The starting design is a nanobody against a CARDB domain-containing protein from Thermaceae. It sits across a face of the target's strands and an adjoining loop, using all three CDRs and part of its framework. Every structure and binding outcome here is a computed prediction, and none comes from an experiment.

Target sequence: MRILHVCTGVMLMATSGLALQSPYHLKVLSWSCQLSPRDAWVRGTVRNIGDRPLQDVRASARVLGRGLRVATNSAPIRARILRPGETASFSVRVPTYFDSKRRCELGFRNPALIQIASLIPDPR

Starting nanobody: EVQLVESGGGLVQPGRSLTLSCAASGFTIIDYFMGWYRQAPGKQRELVAAINGGSTVYADSVKGRFTISRDNAKNSIYLQMNSLRPEDTALYYCAALHVLSPDYYWGQGTQVTVSS

This is the structural model for those sequences.
Amino acid sequence: MRILHVCTGVMLMATSGLALQSPYHLKVLSWSCQLSPRDAWVRGTVRNIGDRPLQDVRASARVLGRGLRVATNSAPIRARILRPGETASFSVRVPTYFDSKRRCELGFRNPALIQIASLIPDPR
Amino acid sequence: EVQLVESGGGLVQPGRSLTLSCAASGFTIIDYFMGWYRQAPGKQRELVAAINGGSTVYADSVKGRFTISRDNAKNSIYLQMNSLRPEDTALYYCAALHVLSPDYYWGQGTQVTVSS
């Protein structure tokens, strides 16, 4: 049984039969990861670059430390509906139990918690 | 080998409670949205509840009645289902959706039937 190969993450929006459209629906304009001893704050702004409104978008963040240490969290973006061309801010607090933070990673999900294909630059 | 093993389903009367369990093996659940989805006959699979970090998400139809929880030491999640209604009747699936990649895993499901 090959559960991993049912890459329905790819089926989010990219497999909808719109082969000539950009596969990305979101573009992060800027974001940062502010590290402190007890948490990390992942903040930024995101734009809907697709052609449909997106409801209840959720930003997800992962903080990687030394020795395979990982902490994750998520929060809704600051818009209930993000229409084409619109931007919204996001702020995700990730509590950590470790002080050796290496990097932060960012992603976005729809209301069913399926990944939304997103263009994400390096953090500031 | 990656596995998600659900347990705790059954037949119960309306108003009663059930607890579902899902034990994960072959991966560490901390990198995932861990959650419960359900599918009633003739309907599409829908999100019931999920947990990621310290955050939880619930379908509107179950808020206040269902509670998801996680035990990292046992690599498991749980769904406490209180005040069950006939419309909660469905096949309940445990799922692991990776936080940043499109990878995901599904369990085989456990049946919950709420009926007089």

Numbering is sequential along each chain and follows no antibody scheme. In CDR1, D31 forms a salt bridge with target R62, and F33 lies against target S60, S74, R109 and L113. CDR2 hydrogen-bonds to the target strand from T72 to S74. The CDR3 backbone bonds to target S60, R109 and Q115, while framework residues Y37 and L47 meet the target loop at A112 and L113. Each new design is compared with the reference, the best design so far, which is initially this one.

The first design, P102Y in CDR3, is predicted to bind much more weakly. The proline only grazes target Q115, yet with tyrosine the nanobody has no reliable placement. So faint a contact does not explain the loss; proline may instead help shape the loop.

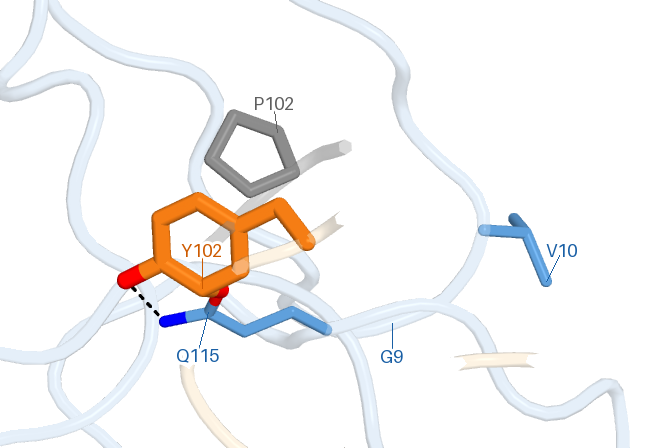
P102Y near target G9, V10 and Q115, with the old side chain gray, the new one orange and target residues blue. Only one of the repeated predictions is pictured each time, with dashes for its possible hydrogen bonds; a bond that most other predictions lack is treated as absent in the text.

For Y104I, also in CDR3, the predicted effect is positive. The tyrosine brushes target I3 and L4, whereas isoleucine brushes target I114, and binder L97 gains packing against target L113. The smaller side chain may let CDR3 settle against the target loop. This design becomes the reference.

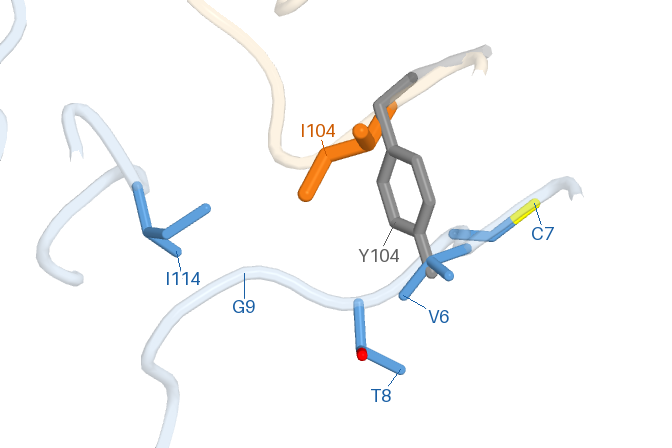
Y104I with target V6, C7, T8, G9 and I114.

L100H is predicted to be severely damaging. This CDR3 leucine rests against target R62, E105 and L106, and its backbone hydrogen-bonds to target Q115. Histidine gives no trustworthy complex, perhaps because a polar ring is a poor match for the nonpolar parts of those residues.

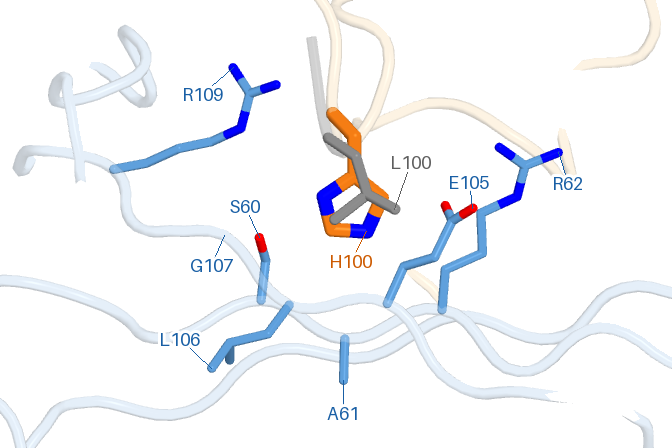
L100H among target S60, R62, E105, L106 and R109.

In CDR2, V57H has a strongly negative predicted effect. Valine lies against target R58, and with histidine the binding mode becomes uncertain. A compact hydrocarbon side chain plausibly fits along the arginine's stem better than an imidazole does.

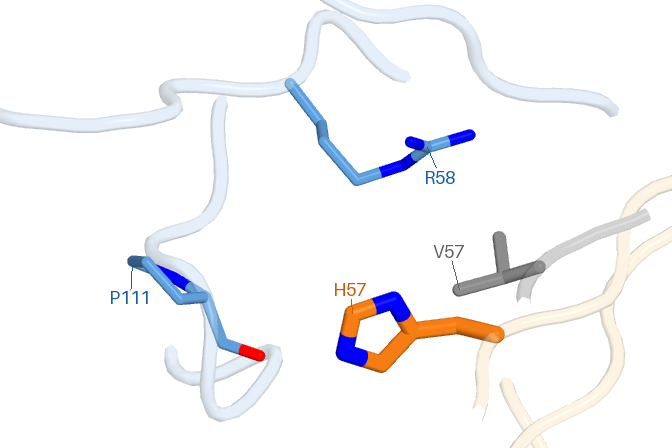
V57H beside target R58 and P111.

The S101D design is predicted to bind far more weakly. The CDR3 serine makes a backbone hydrogen bond to target Q115, while the aspartate variant cannot be placed with confidence. Aspartate has the same backbone groups, so its charge or extra size may be disturbing the loop.

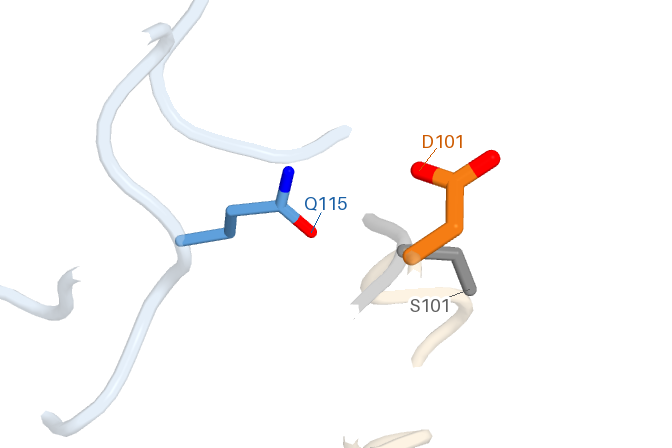
S101D laid onto the earlier design's pose, near target Q115.

With L100F, the predicted effect is strongly negative. Leucine's fit against target R62, E105 and L106 gives way to an unresolved interface. Phenylalanine is also hydrophobic, which suggests that this site is selective for size and shape too.

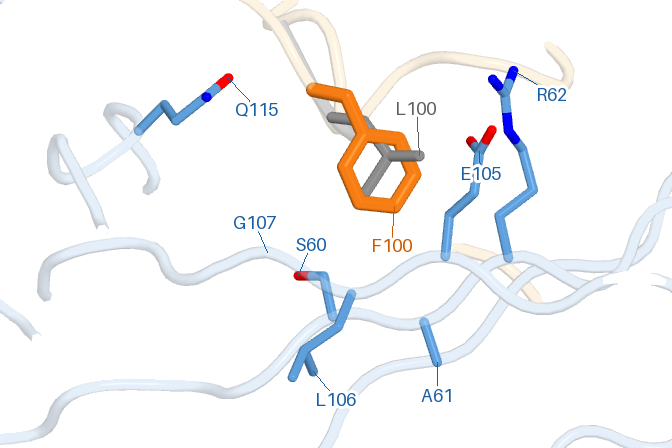
L100F surrounded by target R62, E105, L106 and Q115.

D31T, in CDR1, is predicted to be very damaging. In the reference the aspartate leans on target V70, and in the starting design it pairs with target R62. Threonine yields no dependable arrangement, possibly because it removes a negative charge near that arginine.

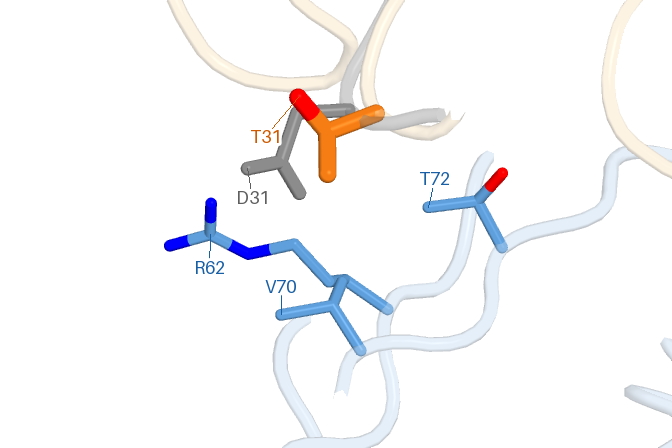
D31T with target R62, V70 and T72.

Much weaker binding is predicted for L97Y. This CDR3 leucine contacts target L113 in the reference, and the tyrosine variant finds no convincing position. The longer aromatic side chain may crowd a snug hydrophobic contact with the target loop.

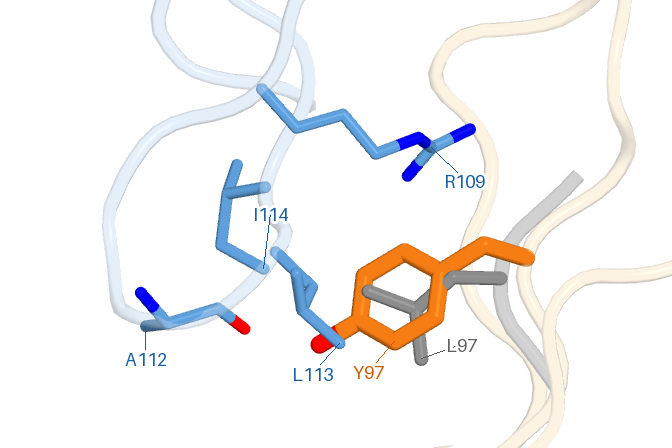
L97Y overlaid on the earlier design's pose, with target R109, A112, L113 and I114.

P102R has a large negative predicted effect. The proline now sits against target T8, while with arginine the complex is poorly defined. Both arginine and tyrosine fare badly here, consistent with a need for proline's backbone constraint or its small size.

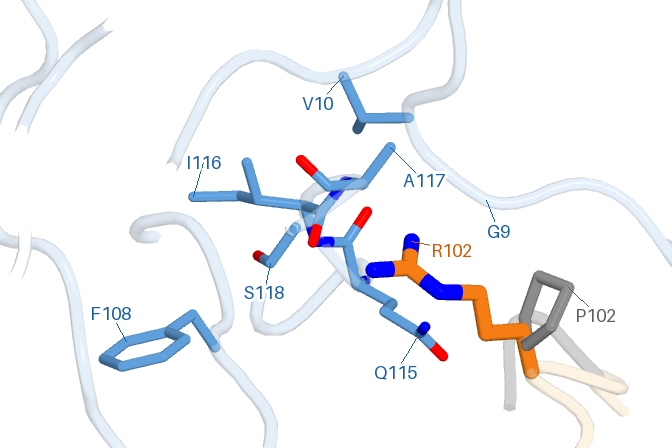
P102R placed on the earlier design's pose, near target G9, V10, F108 and Q115 to S118.

V57N is predicted to bind much more weakly. Valine's contact with target R58 is replaced by no reliable interface. Asparagine is close to valine in size, so the loss of a nonpolar, branched side chain is a likelier cause than bulk.

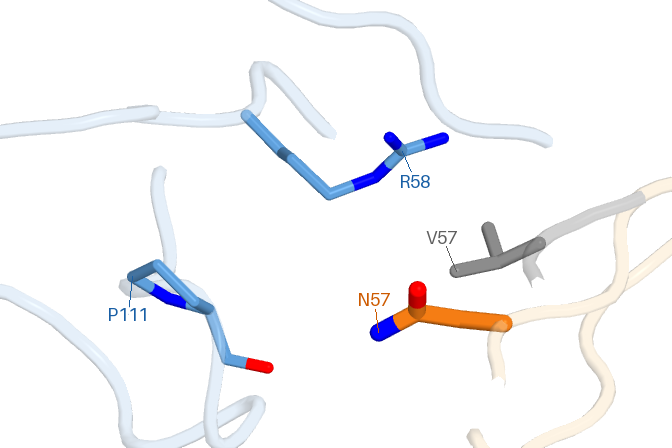
V57N next to target R58 and P111.

G54S, in CDR2, is predicted to be advantageous. Glycine hydrogen-bonds to target N73 through its backbone; serine keeps that bond and also engages N73 with its side chain. The small hydroxyl appears to extend the polar network along this strand without displacing it. The reference now carries Y104I+G54S.

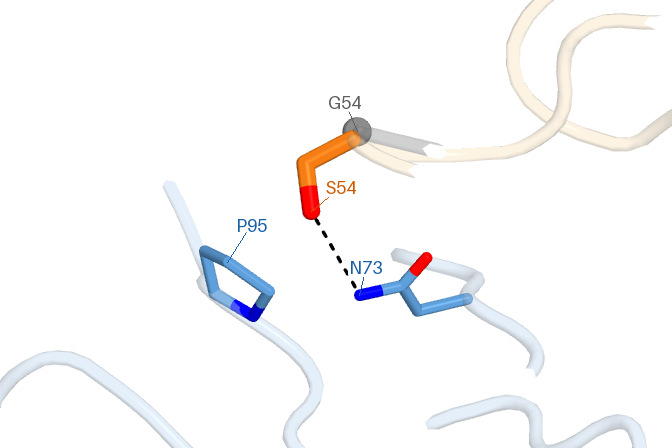
G54S with target N73 and P95.

With I104Q, the nanobody is predicted to bind far more tightly. Glutamine, like isoleucine, only skims target I114, so local contacts do not explain the gain. Elsewhere, binder I30 gains packing on target V70, binder D31 comes against target R62, and the backbone of binder S101 bonds to target R109. A polar residue may suit this lightly engaged position and allow better seating overall. The reference keeps S54 and takes Q104.

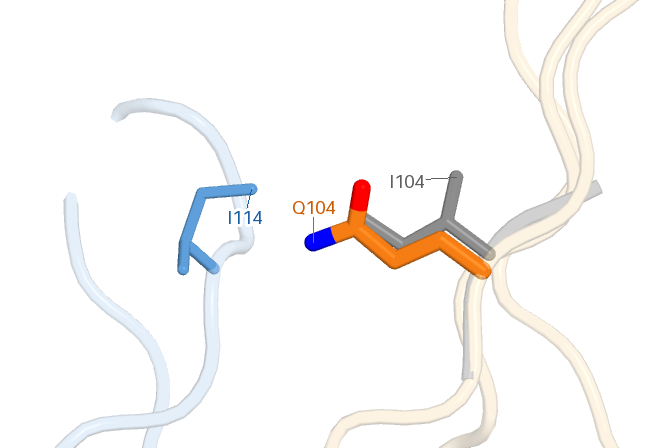
I104Q beside target I114.

The predicted effect of L100N is strongly negative. Leucine still nestles against target R62, E105 and L106 in the reference, whereas asparagine leaves the binding mode in doubt. It has a similar outline but is polar, so together with histidine and phenylalanine it suggests that both aliphatic character and shape matter.

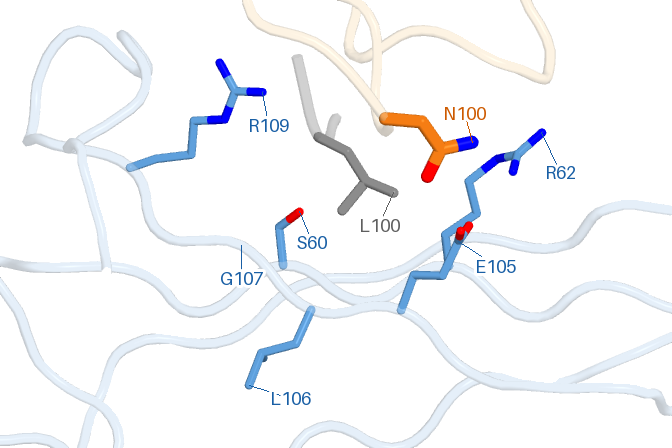
L100N superimposed on the earlier design's pose, among target R62, E105, L106 and R109.

S101D, now made on the reference containing S54 and Q104, is predicted to be highly damaging. Serine's backbone bond to target R109 disappears, and aspartate makes only glancing contact with target R109 and Q115. Binder D31 also loses its packing on target R62, as does binder V57 on target R58. A nearby arginine is evidently no guarantee of a salt bridge, and the disruption seems to spread beyond CDR3.

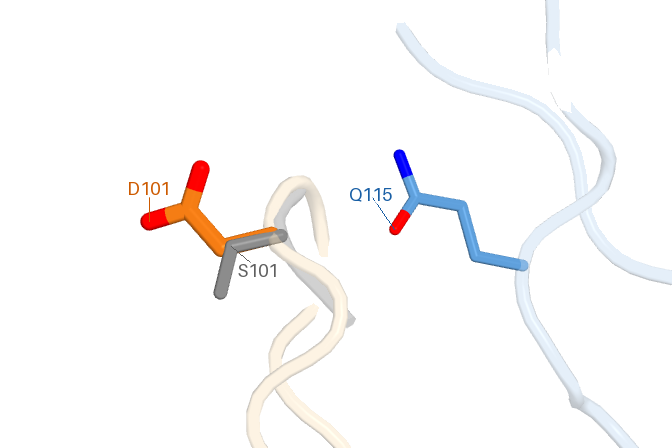
S101D next to target Q115.

N52E, in CDR2, is predicted to bind far more weakly. The asparagine hydrogen-bonds to target T72 and lies against target N73; glutamate produces no credible complex. Its longer, charged side chain cannot donate a hydrogen bond and may not fit this close approach to the strand.

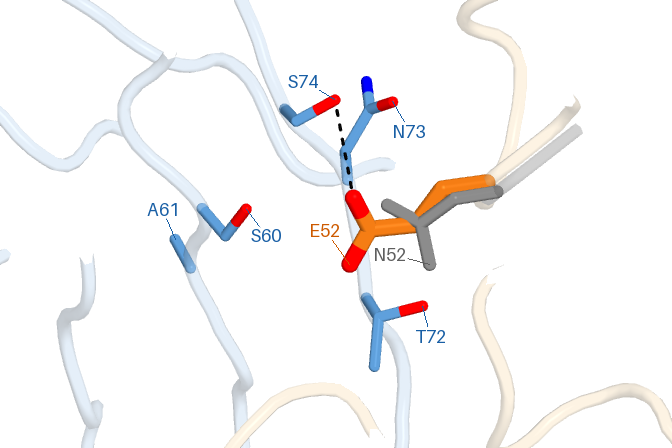
N52E with target S60, A61, T72, N73 and S74.

For V57W, the predicted effect is large and negative. Valine contacts target R58, but the tryptophan variant has no well-defined position. Alongside histidine and asparagine, this suggests that the side chain needs to be both small and nonpolar.

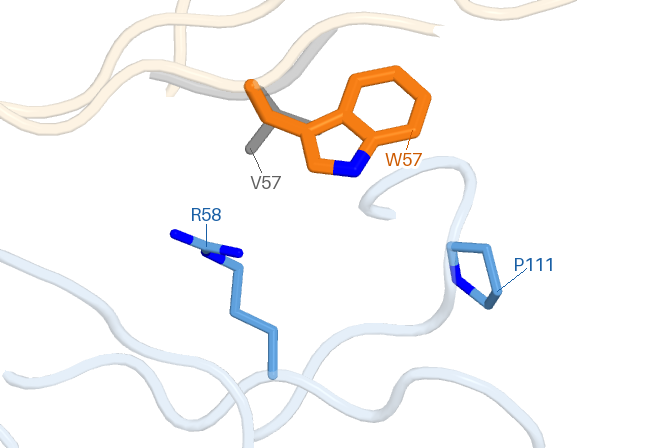
V57W laid onto the earlier design's pose, beside target R58 and P111.

The best design overall is G54S+Y104Q relative to the start. It is predicted to bind far more tightly than the starting nanobody, and its interface is modelled with confidence.

Final nanobody: EVQLVESGGGLVQPGRSLTLSCAASGFTIIDYFMGWYRQAPGKQRELVAAINGSSTVYADSVKGRFTISRDNAKNSIYLQMNSLRPEDTALYYCAALHVLSPDQYWGQGTQVTVSS

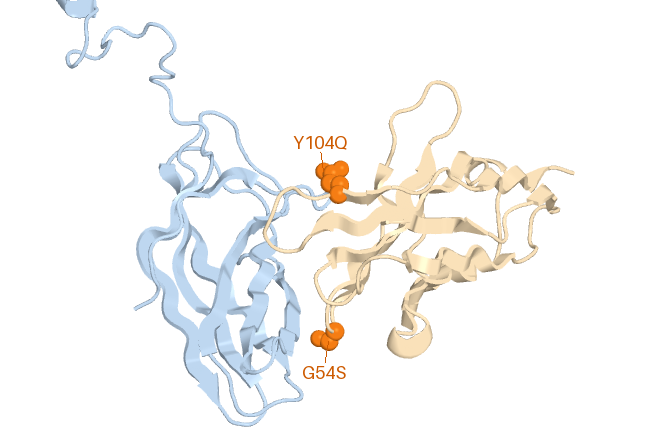
The whole final complex, with the target pale blue, the binder pale orange and the side chains changed by G54S+Y104Q as orange spheres.

The predictions favor a binder that combines close aliphatic packing with short polar contacts along the target's strands. The packing comes from leucine at binder position 100 against target R62, E105 and L106, leucine at 97 by target L113 and I114, and valine at 57 against target R58. On the polar side, they favor asparagine at binder position 52 and serine at 54 facing target T72 and N73, and aspartate at 31 paired with target R62. Binder F33, Y37, L47, S55, I30, H98 and V99 also contribute contacts, although no mutation tests them.

In CDR3, the predictions favor keeping S101 and P102, which may position the backbone for its bonds to target S60, R109 and Q115. At binder position 104, glutamine is preferred to isoleucine, and isoleucine to tyrosine. They argue against bulky rings at binder positions 57, 97, 100 and 102, polar replacements at 57 and 100, arginine at 102, threonine at 31, and new acidic side chains at 52 or 101, even though this face of the target is rich in arginine.